# Reshaping a nanobody against arsenate reductase

The target is arsenate reductase from Piscirickettsiaceae, possibly one domain of it. Every structure and every effect on binding described here comes from a prediction model, not from a laboratory test.

Target sequence: MKHAIIYHNPRCSKSRQTRTLLEENGFEIEEVRYLDTPPTVEMMDTLCDLLGVAPTEIVRTGEAEFKALGLSLKDNATNRQAWLEILHQHPKLIQRPIVRIGDKAVIGRPPENVLSLF

Starting nanobody, numbered sequentially from its first residue: EVQLVESGGGLVQPGGSLRLSCAASGRTFSLGSMAWFRQAPGQEREFVAGIWLKYDMLLYADSVRGRFTNSRDNSKNTLYLQMNSLRAEDTAVYYCAAGGGGSIETTKQYLEYGYWGQGTLVTVSS

The predicted pose of the binder on its target:
Amino acid sequence: MKHAIIYHNPRCSKSRQTRTLLEENGFEIEEVRYLDTPPTVEMMDTLCDLLGVAPTEIVRTGEAEFKALGLSLKDNATNRQAWLEILHQHPKLIQRPIVRIGDKAVIGRPPENVLSLF
Amino acid sequence: EVQLVESGGGLVQPGGSLRLSCAASGRTFSLGSMAWFRQAPGQEREFVAGIWLKYDMLLYADSVRGRFTNSRDNSKNTLYLQMNSLRAEDTAVYYCAAGGGGSIETTKQYLEYGYWGQGTLVTVSS
């Protein structure tokens, strides 16, 4: 049985499209709605490692909350733990969807990125 | 008794630099936040730069980002503000504050701070 974990907001079109691609390819999907259950700092750390990115690379800087908090990617650029905590406390800032299959992960933007995990 | 003592203010030309220090005594601050605020005549105190102590996360007002750098010494008793590329509009009394909240939002709110220094004057003029 093929198993995938999707971290998403199901109201987002990219998240729905990514889920559809996984279903069409026979995956059993475990859904994590990160706005309801924000990933822990430890889980975000793991996801960033699997994605091969620093936490700053998955911050949604276009989100109104980013500007309202007065955040800038120039501040704290090398402070991994600070950014992980920001994403945990402000999950709207997390880029989505994130798909994990085993020890690999991608961001489904575009949704076809998940094909690389197959 | 908790005391915050600012130093390093003075008169400087536009484009110049100053380094402010805030020496904390009476306890060690390890949680919550510390910050620099400033007040020009006829204005309310405004947030300049802060630090969320748990992760040493640095926060800056948009007007100073890229020009000012906030930091602490290894003993964590002294907060520094390196001010570069100073402008006339940076003229103000600069206050150190401590005992603030442990979130991004509360670090910027002057009403969240329980301890204040007496201020150090920075004047930027030709």

## 1. Y55R/M57S

Q: Two CDR2 residues change at once. The binder's Y55 forms a backbone hydrogen bond to the target's N79, lies against Q81, A82 and E85, and hydrogen-bonds to E85. M57 nestles against N76, A82 and I86. What happens with R55 and S57?

A: The mutant ranks far lower than the starting design, which remains the incumbent. The model finds no reliable placement for either new side chain. A likely reason is the loss of nonpolar surface, since arginine is charged and serine is small and polar.

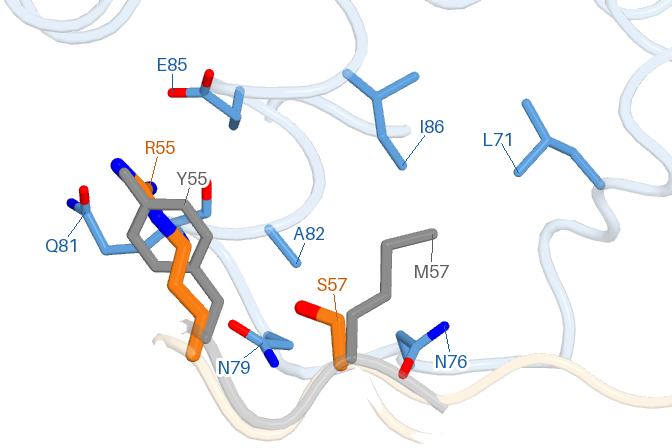
Y55R/M57S laid onto the earlier design's pose, with old side chains gray, new ones orange and target residues, including N79, A82, E85 and I86, blue. In every panel, a dashed line is a polar contact in that particular model; the discussion ignores those that don't recur across predictions.

## 2. D56G/M57F

Q: M57 is replaced again, now by phenylalanine, and its neighbor D56, which only grazes the target's N76 and N79, becomes glycine. How does this pair compare?

A: The predicted effect is positive, and G56 and F57 are carried forward in a new incumbent. F57 keeps M57's neighbors and adds L71 and W83, while G56 grazes the same two asparagines as before. In CDR3, K108 loses its hydrogen bond to the backbone of L69. The larger, aromatic side chain probably suits this mostly nonpolar patch, though the share owed to D56G is unknown.

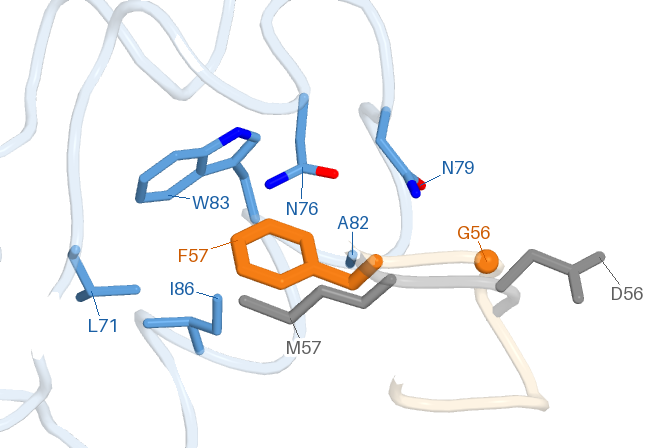
M57F/D56G beside the target's L71, N76, N79, A82, W83 and I86.

## 3. F57L/I104E

Q: F57 now touches L71, N76, A82, W83 and I86. Over in CDR3, I104 rests on the target's L69 and I86. What if they become leucine and glutamate?

A: This mutant is far inferior by the score, so the incumbent stands. Neither replacement settles into a trustworthy position. Glutamate puts a negative charge where isoleucine met nonpolar side chains, which is a plausible cause, but the smaller L57 may contribute too.

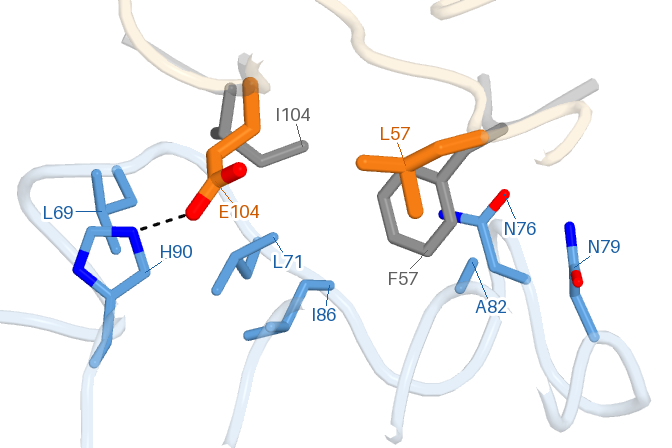
F57L/I104E near the target's L69, L71, A82, I86 and H90.

## 4. F57L/I104W

Q: Here L57 returns, this time with a bulky aromatic, tryptophan, in place of I104 and its contacts with L69 and I86. Does the different partner matter?

A: Binding is again predicted to be much impaired, and the incumbent is kept. L57 still reaches N76, A82 and I86 but gives up L71 and W83. W104 actually gains neighbors, touching L71 and H90 as well and hydrogen-bonding to Q89, while W52 in CDR2 comes away from I86. The smaller side chain at 57 may be part of the cost; the contacts alone don't account for so large a drop.

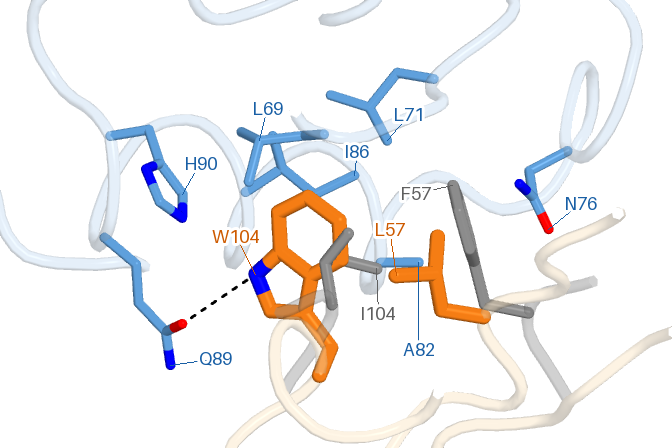
F57L/I104W near the target's L69, L71, A82, I86, Q89 and H90.

## 5. L59I/I104D

Q: F57 is left alone in this mutant. L59, at the end of CDR2, makes slight contact with L69, G70 and L71 and becomes isoleucine; I104, resting on L69 and I86, becomes aspartate. What is the effect?

A: The mutant ranks lower, and the incumbent is unchanged. I59 still grazes L69 and G70. D104 gains a hydrogen bond to H90 and stays against I86, but no longer rests on L69. Trading a nonpolar side chain for a charged one probably costs more here than the new bond returns.

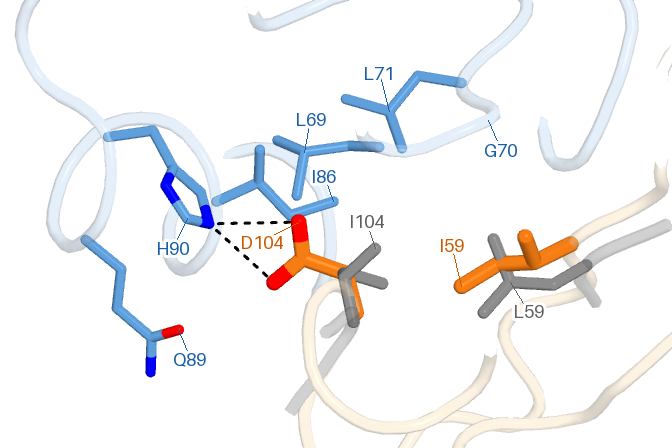
I104D/L59I near the target's L69, G70, L71, I86, Q89 and H90.

## 6. F57Y/E105F

Q: Tyrosine differs from phenylalanine by one hydroxyl. It replaces F57 while CDR3's E105, which touches L69 and hydrogen-bonds to H90, becomes phenylalanine. Is that a fair exchange?

A: By the score it is inferior to the incumbent, which stays. Y57 keeps all five of F57's neighbors, and F105 still touches L69 while I104 gains L71. What disappears is the hydrogen bond to H90, which phenylalanine's nonpolar side chain cannot make. That loss is a likely factor, though Y57 could also matter.

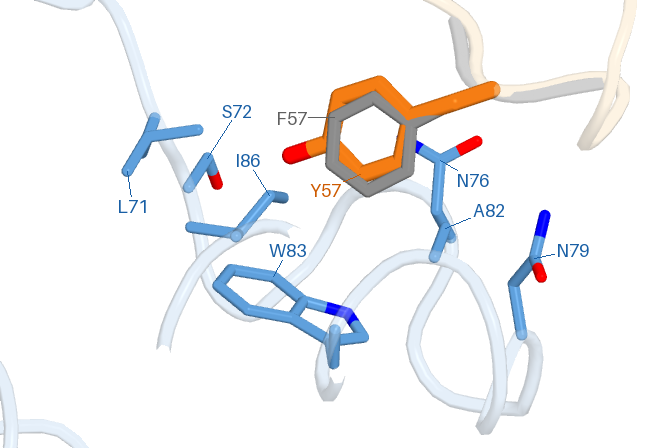
F57Y among the target's L71, S72, N76, N79, A82, W83 and I86.

## 7. F57W/L58V

Q: Would an even larger aromatic serve at 57? Tryptophan replaces F57, and the adjacent L58, whose backbone hydrogen-bonds to the target's N76, becomes valine.

A: The predicted effect is strongly negative, and the incumbent is retained. The model gives no dependable position for W57 or V58. Tryptophan may simply be too large for the space that phenylalanine fills, but the paired edit leaves this unproven.

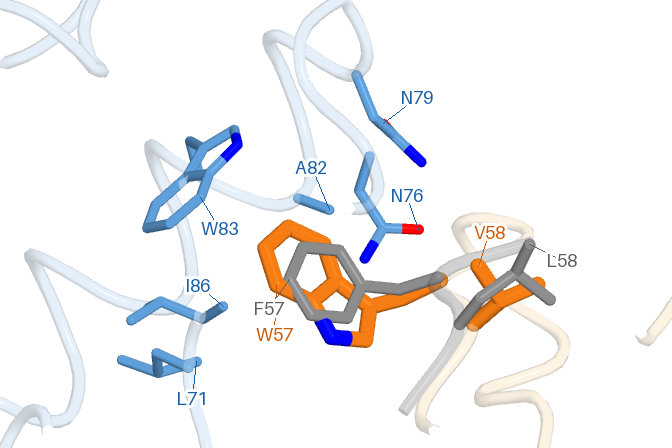
F57W/L58V near the target's L71, N76, N79, A82, W83 and I86.

## 8. F57Q/E105N

Q: This mutant places polar, uncharged side chains at both sites: glutamine for F57, with its five neighbors, and asparagine for E105, which touches L69 and bonds to H90. How does it fare?

A: It ranks far below the incumbent, which is kept. Both replacements lack a well-defined placement. A polar side chain among L71, A82, W83 and I86 is probably a poor match, although the change at 105 may also hurt.

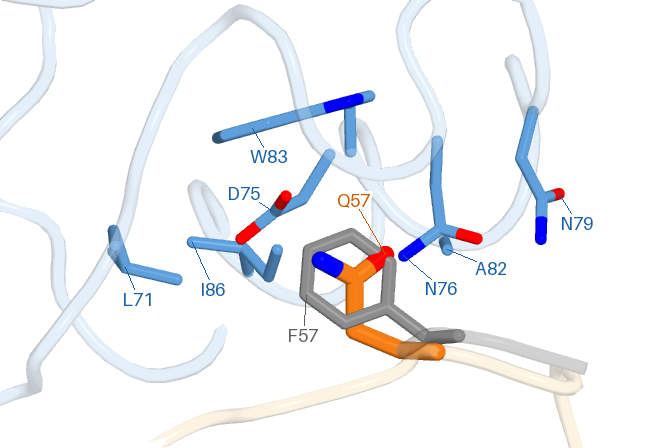
F57Q near the target's L71, D75, N76, N79, A82, W83 and I86.

## 9. Y55S/G56Y

Q: Can the tyrosine move one place along? Y55, with its backbone bond to N79 and its contacts with Q81, A82 and E85, becomes serine, while G56, grazing N76 and N79, becomes tyrosine.

A: The move is predicted to impair binding, so the incumbent remains. S55 keeps the backbone bond and A82, and hydrogen-bonds to E85, but Y56 reaches no further than glycine did. Nearby, W52 shifts from E85 to Q89, G102's backbone bonds to Q89, I104 gains L71, and R65 leaves S72. Serine's small size at 55 is the likeliest weakness.

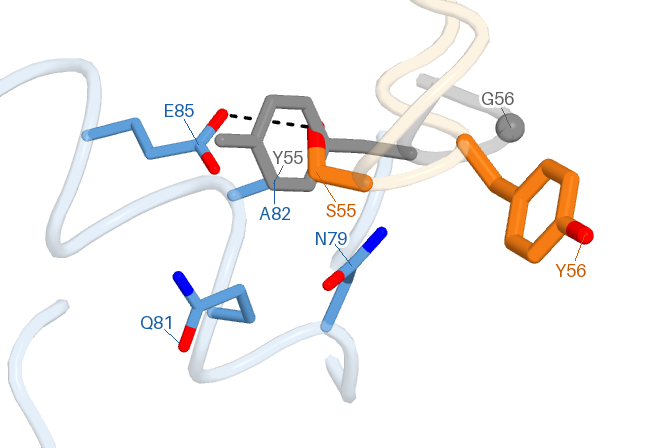
Y55S/G56Y near the target's N79, Q81, A82 and E85.

## 10. F57V/S103E

Q: Valine is nonpolar but much smaller than F57. It comes with glutamate in place of CDR3's S103, which only skims the target's Q89. What follows?

A: The mutant ranks lower, leaving the incumbent in place. V57 touches only A82 and I86, and E103 does no more than serine did. W52 loses I86, Y55 loses A82, and I104 exchanges L69 for Q89, with a backbone hydrogen bond there. Valine probably fills too little of the nonpolar patch.

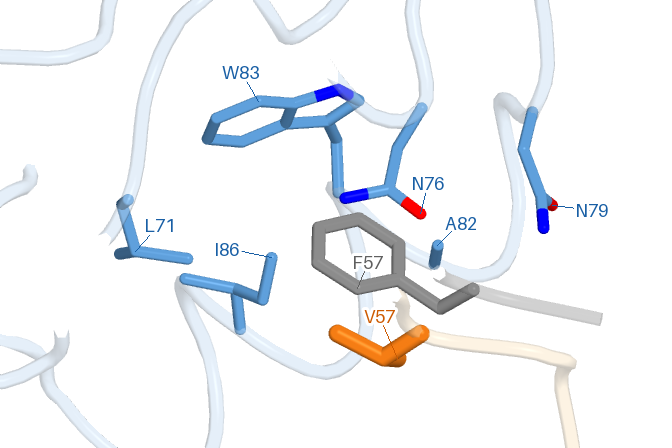
F57V near the target's L71, N76, N79, A82, W83 and I86.

## 11. L58V/K108R

Q: V58 reappears, now beside an intact F57. L58 offers N76 a backbone hydrogen bond; in CDR3, K108's side chain bonds to the backbone of A68 and is replaced by arginine. Where does this mutant land?

A: It is superior by the score, and V58 and R108 join the incumbent. V58 preserves the bond to N76. R108 loses the one to A68 and merely brushes L69 and G70. Positive charge is conserved at 108, but the contacts do not explain the gain or show which replacement brings it.

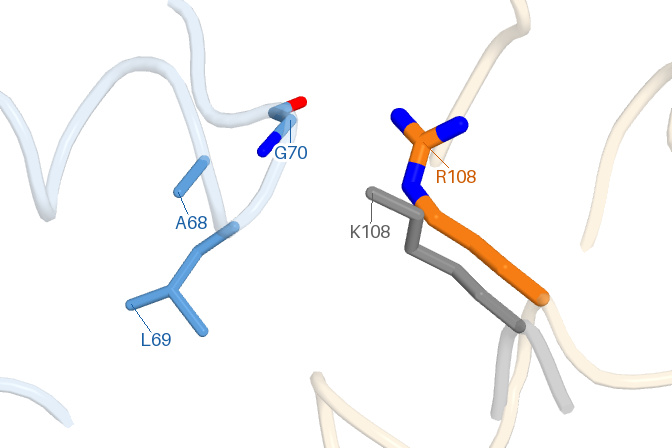
K108R near the target's A68, L69 and G70.

## 12. L59P/I104L

Q: L59 grazes L69, G70 and L71, and I104 rests on L69 and I86. What do proline and leucine do in their places?

A: Binding is predicted to be far worse, and the incumbent holds. L104 touches L69, L71 and I86, one more than isoleucine did, but P59 only grazes N76. Elsewhere R65 gains D75, Y60 loses it, and R108 bonds to the backbone of L69. These modest shifts do not explain such a large fall.

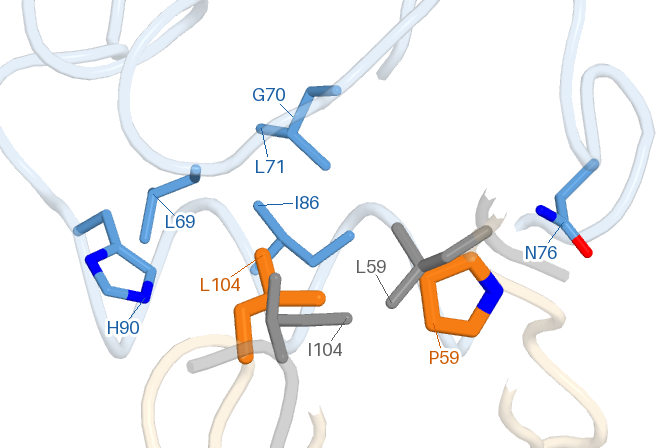
I104L/L59P near the target's L69, G70, L71, N76, I86 and H90.

## 13. G56R/F57V

Q: Valine is tried at 57 once more, this time with arginine replacing G56, which barely meets N76 and N79. Does the new partner change the picture?

A: The predicted effect is negative, and the incumbent stays. R56 gains a backbone hydrogen bond to N79, yet V57 again reaches only A82 and I86. W52 trades I86 for Q89, Y55 loses A82, and R65 gains D75. As before, valine's small size is a reasonable suspect.

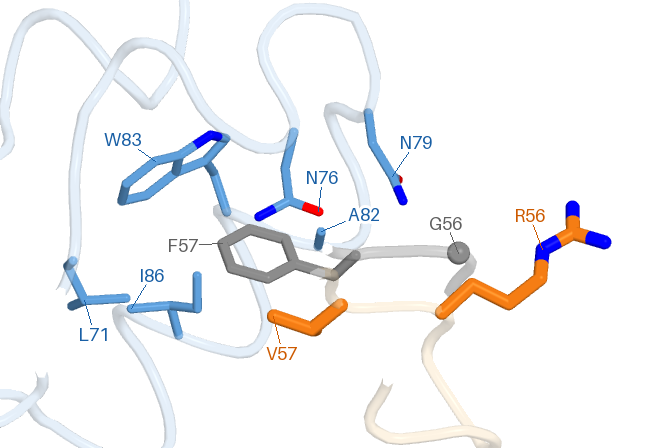
F57V/G56R near the target's L71, N76, N79, A82, W83 and I86.

## 14. Y55P/V58I

Q: Y55 becomes proline, putting its contacts with Q81, A82 and E85 at stake, while V58, bonded through its backbone to N76, becomes isoleucine. How much does this matter?

A: A great deal: the mutant ranks far lower, and the incumbent is kept. P55 retains the backbone bond to N79 and contacts A82 and E85, but not Q81. I58 keeps its bond to N76. W52 gains Q89, G56's backbone bonds to N79, and R108 bonds to the backbone of L69. Losing the aromatic ring may hurt, but the contacts do not explain the scale.

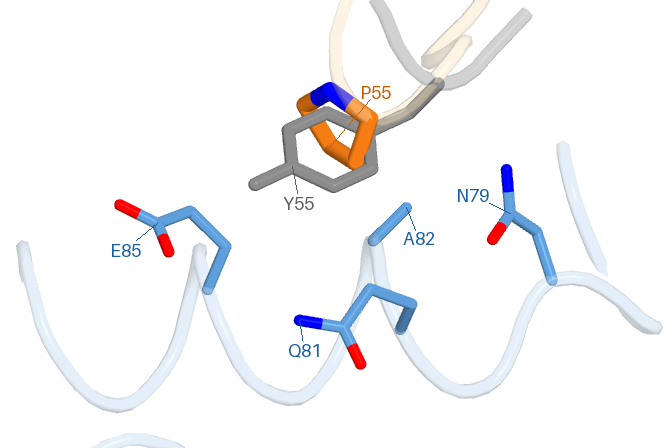
Y55P near the target's N79, Q81, A82 and E85.

## 15. F57Y/E105T

Q: Y57 returns, paired with threonine in place of E105, which hydrogen-bonds to the target's H90. What is the result?

A: The mutant is far inferior by the score, so the incumbent continues. Y57 again has every neighbor F57 had, but T105 only brushes L69 and leaves H90 without its bond. Threonine is shorter and uncharged, which probably matters, although the hydroxyl on Y57 cannot be ruled out.

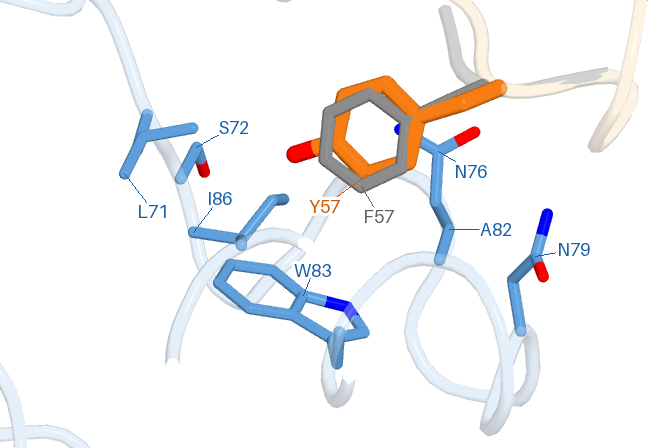
F57Y near the target's L71, S72, N76, N79, A82, W83 and I86.

## 16. F57H/E105Q

Q: Histidine has a ring but is more polar than phenylalanine. It replaces F57, while glutamine, close in size to glutamate but uncharged, replaces E105 and its bond to H90. Is the resemblance enough?

A: No. Binding is predicted to be greatly impaired, and the incumbent stays. Neither new side chain finds a convincing position. Histidine's polarity probably fits the nonpolar patch poorly, with the lost charge at 105 a second candidate.

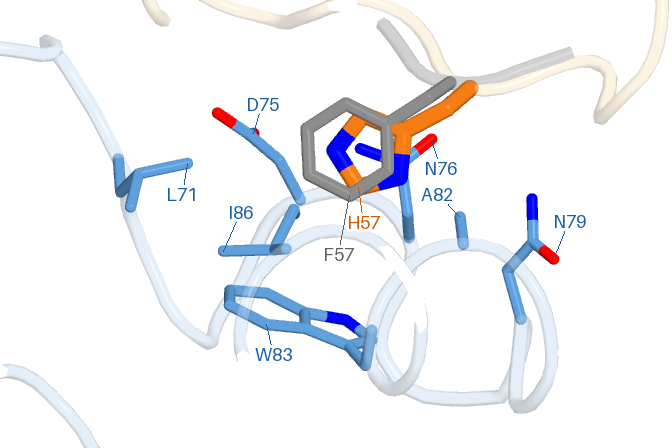
F57H near the target's L71, D75, N76, N79, A82, W83 and I86.

## 17. Y55M/V58I

Q: Methionine is long and nonpolar but has no ring. It takes over from Y55, which contacts Q81, A82 and E85, and I58 again replaces V58 with its backbone bond to N76. How does the pair rank?

A: Lower than the incumbent, which is retained. M55 keeps the backbone bond to N79 and touches Q81 and A82, but loses E85. I58 holds its bond to N76. The missing aromatic ring is a likely cause, with some doubt left by the second edit.

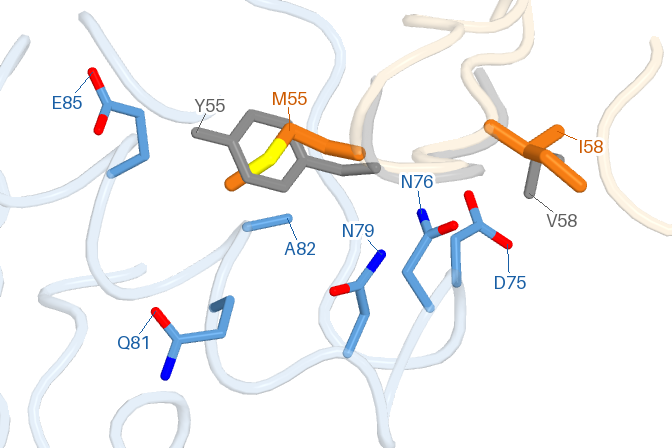
Y55M/V58I near the target's D75, N76, N79, Q81, A82 and E85.

## 18. G99L/T107I

Q: Both edits fall in CDR3 at residues with no steady contact with the target: G99 becomes leucine and T107 isoleucine. Can they matter?

A: The mutant is predicted to improve binding, and L99 and I107 enter the incumbent. Neither touches the target steadily. Instead F57 gains N79, and L59 and I104 each gain L71, while R65 loses its hydrogen bond to the backbone of G70. Added nonpolar bulk may support the loop from within, but the contacts cannot confirm that.

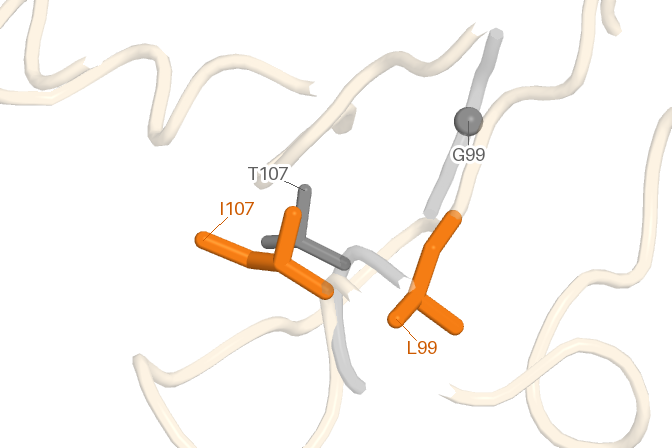
G99L/T107I in CDR3, with no target residue close enough to be drawn.

## The final design

The last incumbent is the overall best, and it ranks far higher than the start in the predictions. It carries D56G, M57F, L58V, G99L, K108R and T107I.

Final nanobody: EVQLVESGGGLVQPGGSLRLSCAASGRTFSLGSMAWFRQAPGQEREFVAGIWLKYGFVLYADSVRGRFTNSRDNSKNTLYLQMNSLRAEDTAVYYCAALGGGSIETIRQYLEYGYWGQGTLVTVSS

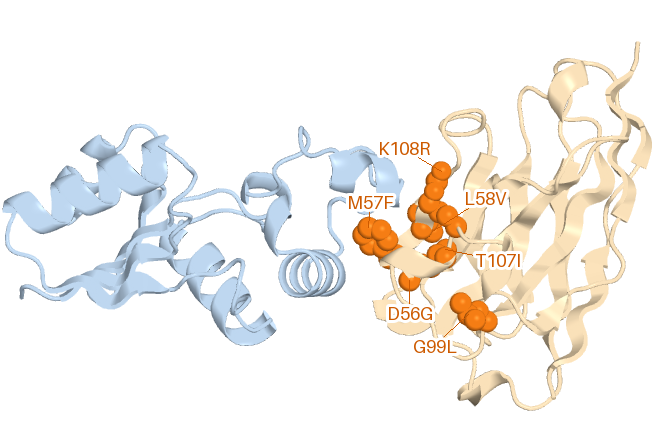
The whole final complex, with the target pale blue, the binder pale orange and the side chains that differ from the start as orange spheres.

## What this target wants from a binder

The predictions favor a nonpolar aromatic at position 57, facing the target's L71, A82, W83 and I86. Phenylalanine outranks every alternative tried, whether smaller (L, V), larger (W) or more polar (Y, Q, H). Each came with a second edit, so the preference is consistent rather than isolated.

At 55, they favor keeping tyrosine against Q81, A82 and E85. Arginine, serine, proline and methionine all appear in lower-ranking mutants, even where the backbone bond to N79 survives. Glycine at 56 is the safer choice, as tyrosine and arginine bring no gain there. Valine at 58 keeps the backbone bond to N76; isoleucine keeps it too, but was tried only alongside changes at 55.

In CDR3, isoleucine at 104 suits L69, L71 and I86. Charged replacements look unwise, and neither tryptophan nor leucine helps, though again never tested alone. Glutamate at 105 is worth keeping for its hydrogen bond to H90. Arginine at 108 is acceptable, with its own contribution unresolved.

W52, Y60 and R65 were never varied. R65's salt bridge with the target's D75 is a sensible feature to preserve. Finally, L99 and I107 suggest that residues away from the interface deserve attention too, and that counting contacts alone can miss what the predictions reward.